Side-chain replacements in a minibinder for a SET domain protein

The target is a SET domain-containing protein from Hyphomicrobiales, possibly a single domain of it. Its site spans helices, strands and loops, mixing hydrophobic patches with acidic side chains and exposed backbone.

Target sequence: MMLVPTYLDKSAIHGIGIFASDFIPKGTRVWQFTPDFDQVFPDAALASLPAVQRDPILFYGYIEPGIDGIVLCCDNARHFNFSEDPNCGSGDHVLLGYISTFALRDIAAGEEMTYAVEEDADADRKLGLG

Starting binder, 76 residues: SGIEIMIRYLVRTDVREFLKEIAKKIREGKKKEAVKLLKEKLKGQNHHFANNLYKVVKALLQDDKLLKVLEKELSQ

Predicted complex (target, then binder):
Amino acid sequence: MMLVPTYLDKSAIHGIGIFASDFIPKGTRVWQFTPDFDQVFPDAALASLPAVQRDPILFYGYIEPGIDGIVLCCDNARHFNFSEDPNCGSGDHVLLGYISTFALRDIAAGEEMTYAVEEDADADRKLGLG
Amino acid sequence: SGIEIMIRYLVRTDVREFLKEIAKKIREGKKKEAVKLLKEKLKGQNHHFANNLYKVVKALLQDDKLLKVLEKELSQ
């Protein structure tokens, strides 16, 4: 769940984005996976749903190593947009990166909060390109 | 797995067409071109969607059995 005040608005990146309500200092934990609130959908649960109910879970949900299912954030966190220069991520907490999100720098009130795919500095090397 | 779930429920036409192109590049031995297509596809997206697509393509580059599963789903 989100651990800081946020609001949703139109994004310059994609559709709806998450915006900081207040100033957020660098290093603040802004999101944490919260059992019983952030829900895991196993294959059997998804297979039992009609497409109108399943498709949003697949769009806004995420896959994670060691989790057999799709994880859906229960709150505003599902609207995080991708950026190549994000203000949110794992920071110095790489081992916590899939269960917590941290402010990578100071985030101004009204600034969109963004996240990258995996630690992008190594992306080409991890894909065998560099 | 979450990757197999994502492949099984490919309903978006743009994602299906993208993954067809990725599969073709992998079969042709053009893995660098597949990664270039991925990087362009990720721009201007929801983070969860982008990250899932990245993880699916990464797995396809490393697992021939998964590539066969994808091709079966795309033929349906």
């Amino acid at each position: 769940m989100m651990l800081v005040p946020t609001y949703l608005d139109k994004s310059a990146i994609h559709g709806i984005g998450i915006f900081a309500s207040d100033f957020i200092p660098k290093g603040t934990r802004v999101w944490q996976f919260t059992p019983d609130f952030d829900q895991v959908f196993p294959d059997a649960a998804l297979a039992s749903l009609p497409a109108v109910q399943r498709d949003p879970i697949l769009f806004y949900g995420y896959i994670e190593p060691g989790i057999d299912g799709i994880v859906l954030c229960c709150d505003n966190a599902r609207h995080f947009n991708f950026s190549e220069d994000p203000n949110c991520g794992s920071g110095d907490h790489v081992l916590l990166g899939y269960i917590s999100t941290f402010a990578l720098r100071d985030i101004a009130a009204g600034e969109e909060m963004t996240y990258a795919v995996e630690e992008d500095a190594d992306a080409d090397r991890k894909l065998g390109l560099g | 797995s979450g990757i197999e779930i994502m492949i099984r429920y490919l309903v978006r036409t743009d994602v299906r067409e993208f993954l067809k192109e990725i599969a073709k590049k992998i079969r042709e031995g053009k893995k660098k071109e597949a990664v270039k297509l991925l990087k362009e596809k990720l721009k201007g997206q929801n983070h969860h969607f982008a990250n899932n697509l990245y993880k699916v393509v990464k797995a396809l580059l490393q697992d021939d059995k998964l590539l066969k599963v994808l091709e079966k789903e795309l033929s349906q």

All structures and binding effects here are predicted by computation, and none is measured. Each design is made from the baseline, the best binder so far, and compared with it. Replacements are always in the binder.

1. What follows from K to H at position 39, a helix 3 residue with no lasting target contact? Result: Computed binding is about the same. H39 also makes no steady contact, which probably explains why.

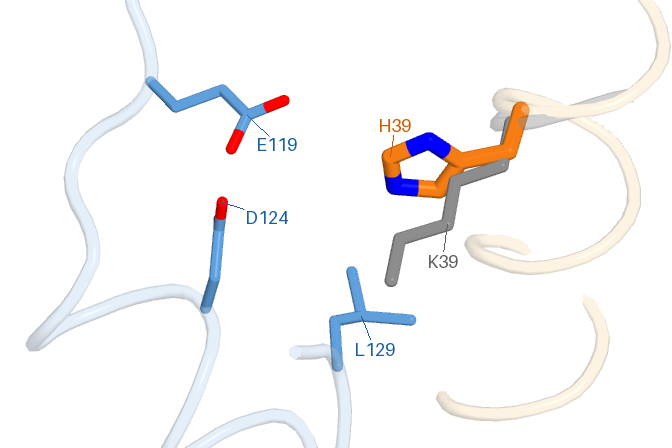
K to H at position 39, with the old side chain gray, the new one orange and target E119, D124 and L129 blue. Throughout, dashed lines are the polar contacts of just the one model drawn; the description keeps to bonds found in a majority of the models.

2. In helix 4, N51 rests against target V117. What does N to T at position 51 do? Result: The design ranks level with the baseline and is set aside. T51 only grazes target A116, V117 and E118, suggesting that the original contact contributes little.

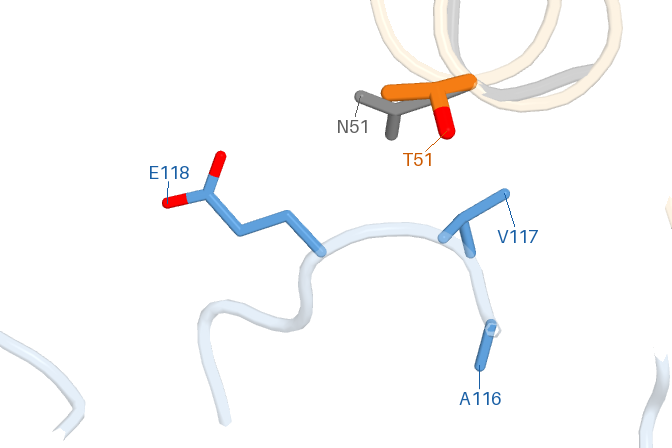
N to T at position 51, with target A116, V117 and E118.

3. Binder R8 forms a salt bridge with target D43, while binder H47 lies against target F80, N81 and Y115 and hydrogen-bonds to the backbones of F80 and A116. How do R to V at position 8 and H to D at position 47 fare together? Result: Computed binding goes down sharply, and the baseline stays. The binder cannot be placed reliably, so its new contacts are unknown. Burying a carboxylate among aromatic rings may be costly, but that cannot be separated from removing the arginine.

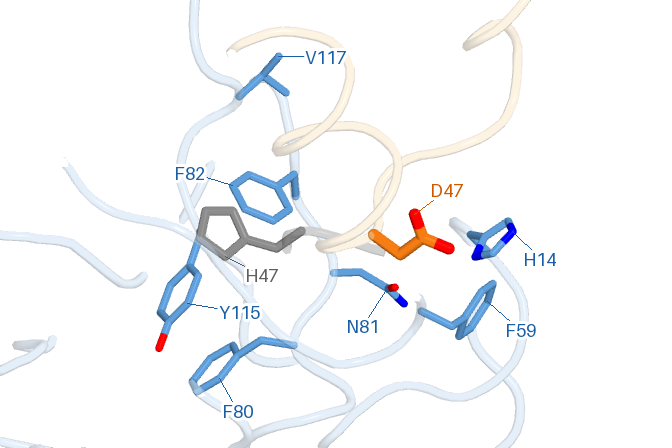
H to D at position 47, with target residues including F80, N81, F82 and Y115.

4. Binder N51 and Y54 both touch target V117. What happens with N to G at position 51 and Y to V at position 54? Result: The rank hardly moves, and neither replacement is kept. V54 still meets target V117 while G51 merely brushes it, so bulk seems dispensable at both positions.

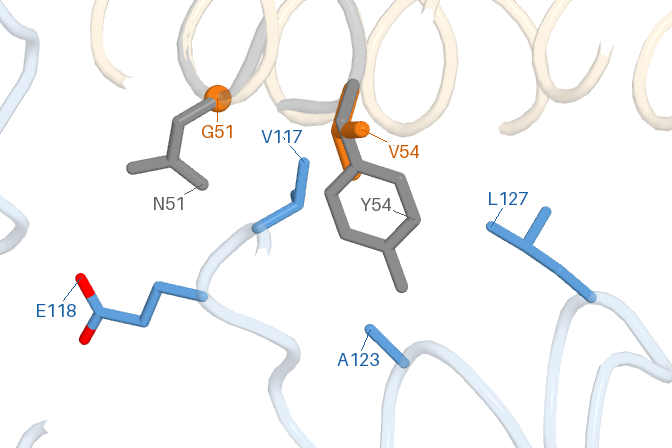
N to G at position 51 and Y to V at position 54, with target V117, E118, A123 and L127.

5. In the binder's loop, K43 skims target F82 and E84, while N46 touches target F59 and hydrogen-bonds to the backbones of R78 and F80. What comes of K to W at position 43 with N to Q at position 46? Result: Predicted binding is similar, so the baseline stands. W43 leans on target E84, and Q46 keeps the asparagine's contacts, plausibly because it offers the same amide group.

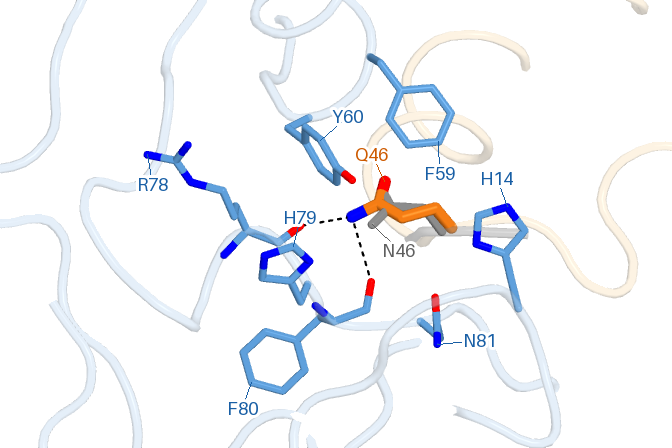
N to Q at position 46, with target residues including F59, R78 and F80.

6. Binder N52 hydrogen-bonds to the target backbone at G61 and I63 and touches Y62 and I63; binder K58 meets target L127. What is the effect of N to I at position 52 with K to N at position 58? Result: The modelled interface deteriorates, and both are dropped. I52 contacts target G61 and Y62 without those hydrogen bonds, and N58 scarcely reaches target L127. Leaving backbone groups unpaired is a likely cost, though either replacement could be responsible.

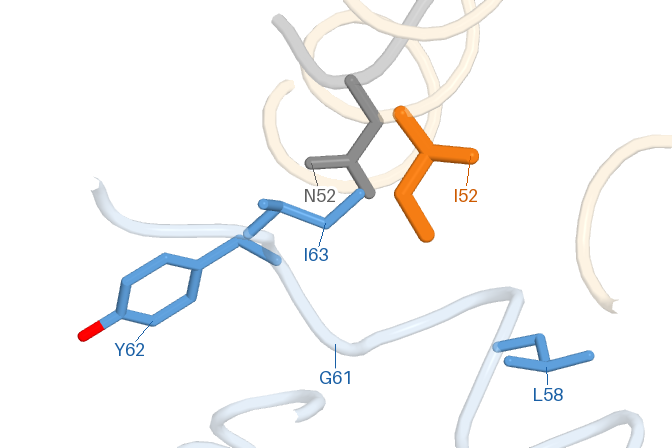
N to I at position 52, with target L58, G61, Y62 and I63.

7. In helix 3, K31 has no consistent target partner. Does K to R at position 31 matter? Result: Computed binding holds steady, and the lysine stays. R31 keeps the positive charge and only brushes target L127, apparently too lightly to count.

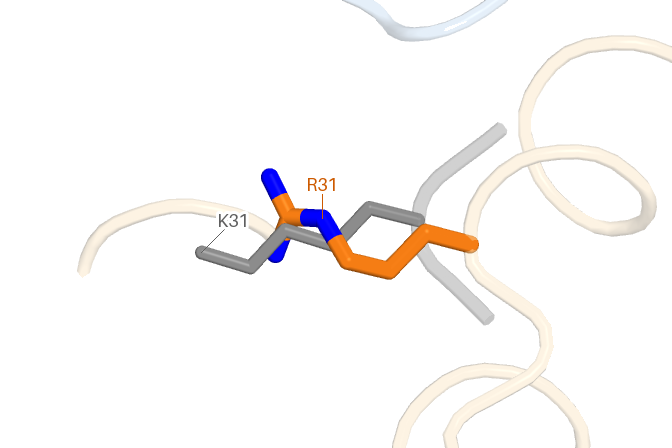
K to R at position 31, with no target residue near enough to draw.

8. At the start of helix 4, H47 sits against target F80, N81 and Y115, bonding to the backbones of F80 and A116. What does H to V at position 47 do? Result: The design is predicted to bind more tightly and becomes the baseline. V47 gives up the bond to target A116, keeps the other contacts and adds target F82. A compact hydrophobic side chain probably suits these aromatic surroundings better than a polar one.

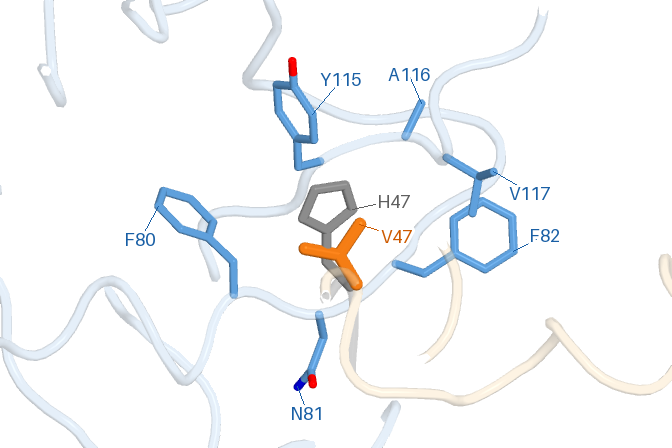
H to V at position 47, with target F80, N81, F82, Y115, A116 and V117.

9. In this baseline, I3 of helix 1 grazes target I63, and V35 of helix 3 has no steady contact. How do I to F at position 3 and V to M at position 35 fare? Result: The modelled interface improves, and both are carried forward. F3 settles against target I63 and M35 reaches target L129, although binder R8 loses its salt bridge. Larger hydrophobic side chains may close gaps, but neither can be credited alone.

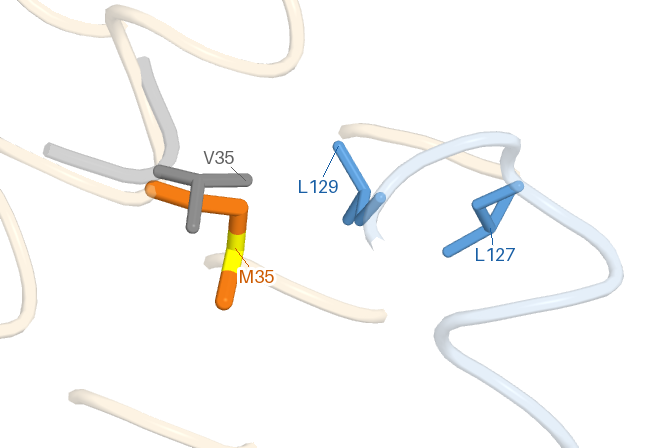
V to M at position 35, with target L127 and L129.

10. Binder Y9 lies along target D55, L58 and F59, and binder K31 just reaches target L129. What follows from Y to E at position 9 with K to H at position 31? Result: The design ranks far lower and is discarded. H31 remains marginal, while E9 keeps target L58 but brings a negative charge near D55. Repulsion and lost aromatic packing are the likeliest causes, though position 9 is not tested alone.

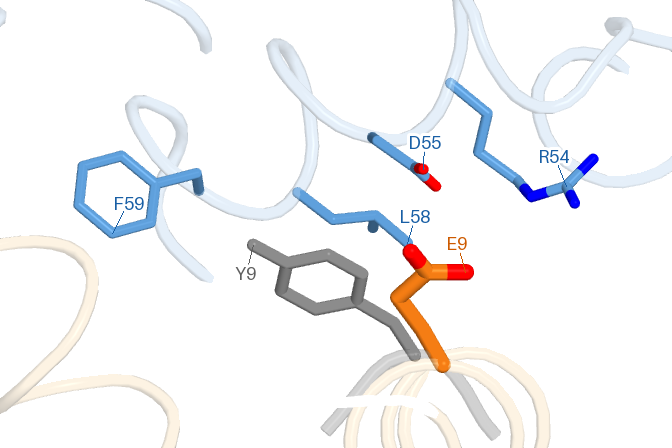
Y to E at position 9, with target R54, D55, L58 and F59.

11. In helix 4, H48 touches target Y60, Y62 and R78 and bonds to the A77 backbone, while binder F49 meets target F59. What about H to K at position 48 with F to V at position 49? Result: The modelled interaction gets much weaker, so neither is kept. K48 retains those contacts except target R78, and V49 still touches target F59, which binder N46 no longer does. Losing two rings may loosen the fit, but the contacts only partly explain so large a drop.

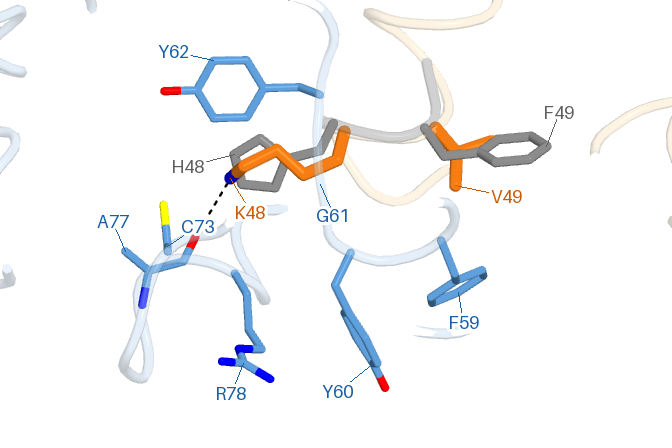
H to K at position 48 and F to V at position 49, with target residues including F59, Y60, Y62, A77 and R78.

12. In helix 1, G2 makes a backbone hydrogen bond to target D43. What does G to I at position 2 change? Result: Computed binding goes up, giving a new baseline. I2 nestles against target I63, D68, G69 and I70, and its backbone now bonds to D68. The gain probably comes from covering strand surface that glycine cannot reach.

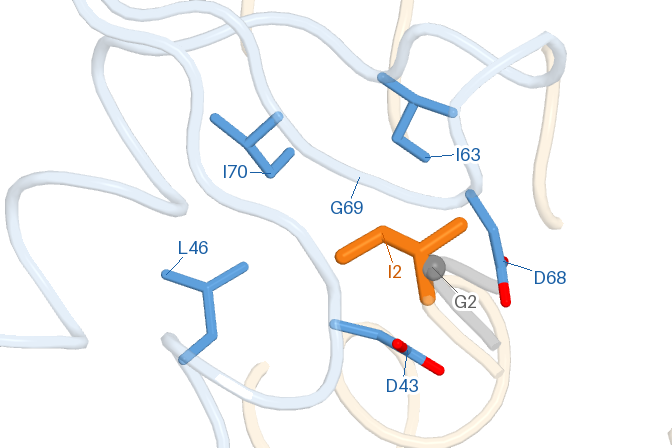
G to I at position 2, with target D43, L46, I63, D68, G69 and I70.

13. In helix 3, K32 rests on target L129. How does K to Y at position 32 compare? Result: It ranks about equally and is not adopted. Y32 touches target G128 and L129 and bonds to the G128 backbone. These residues end the target chain, where flexibility may limit the value of extra contacts.

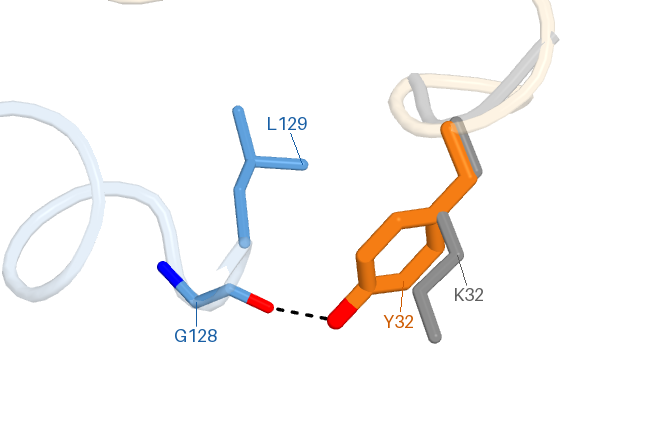
K to Y at position 32, with target G128 and L129.

14. In helix 1, M6 contacts target L58 and I63. What happens with M to F at position 6? Result: The design is predicted to bind more weakly, and methionine stays. F6 keeps only target I63, and binder I5 and Y9 also lose target L58. The rigid ring may displace the helix where a flexible chain fits.

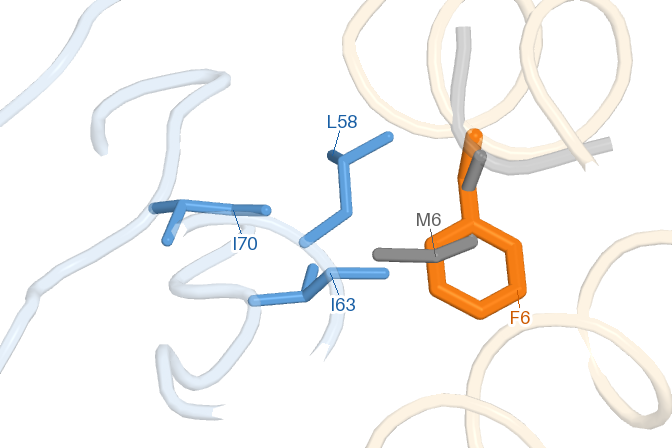
M to F at position 6, with target L58, I63 and I70.

15. Further along helix 1, R12 makes no stable target contact. What does R to H at position 12 do? Result: Computed binding is essentially unchanged, and the baseline remains. H12 finds no partner either, suggesting a position outside the interface.

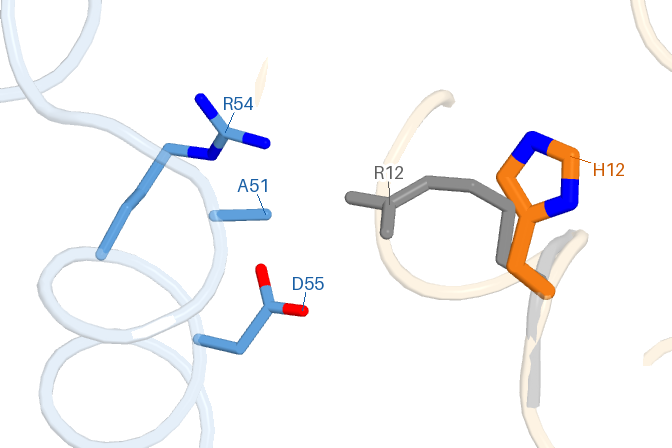
R to H at position 12, with target A51, R54 and D55.

16. Binder K43 now lies against target E84. What follows from K to Y at position 43? Result: The design ranks alongside the baseline, which is retained. Y43 touches target F82 and E84 and hydrogen-bonds to E84. That bond may simply offset the lost attraction between lysine and glutamate.

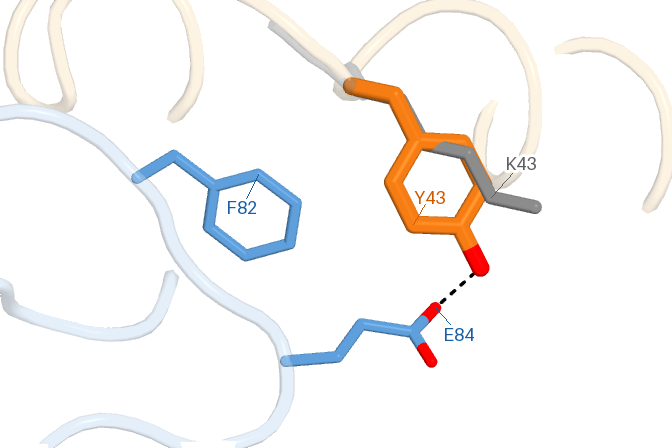
K to Y at position 43, with target F82 and E84.

17. Binder F3 sits on target I63. How does F to W at position 3 fare? Result: The modelled interaction is about as strong, and phenylalanine stays. W3 keeps target I63 and extends to P65, so the smaller ring seems to supply the useful packing already.

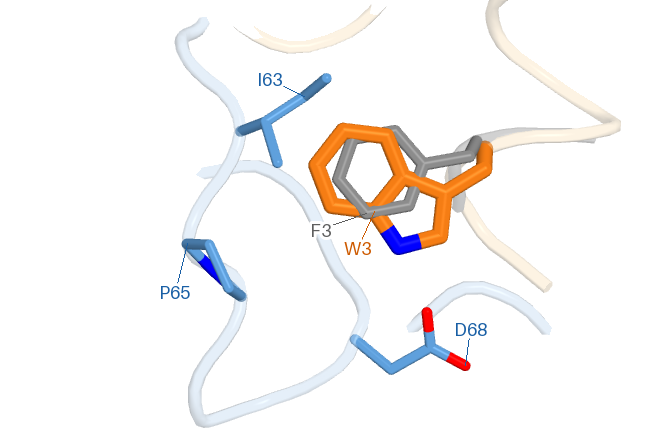
F to W at position 3, with target I63, P65 and D68.

The best binder is design 12, which carries I2, F3, M35 and V47 and ranks far higher than the start.

Its sequence: SIFEIMIRYLVRTDVREFLKEIAKKIREGKKKEAMKLLKEKLKGQNVHFANNLYKVVKALLQDDKLLKVLEKELSQ

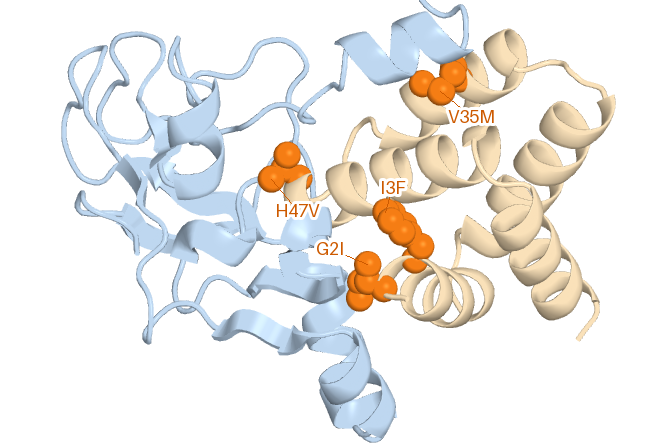
The final complex, with the target pale blue, the binder pale orange and side chains that differ from the start as orange spheres.

The predictions favor a hydrophobic face on binder helix 1: isoleucine at position 2 against the target's strands, flexible methionine at 6 against target L58 and I63, and probably aromatic rings at 3 and 9. In helix 4 they favor valine at 47 among target F80, F82 and Y115. Paired replacements suggest, less firmly, keeping binder M35, H48 and F49, along with amides at 46 and 52 that bond to the target backbone.

Binder positions 12, 31, 32, 39, 43, 51 and 54 each tolerate change without predicted gain. The predictions argue against phenylalanine at 6 and, from paired replacements only, against acids at 9 or 47, isoleucine at 52, and removing both rings at 48 and 49.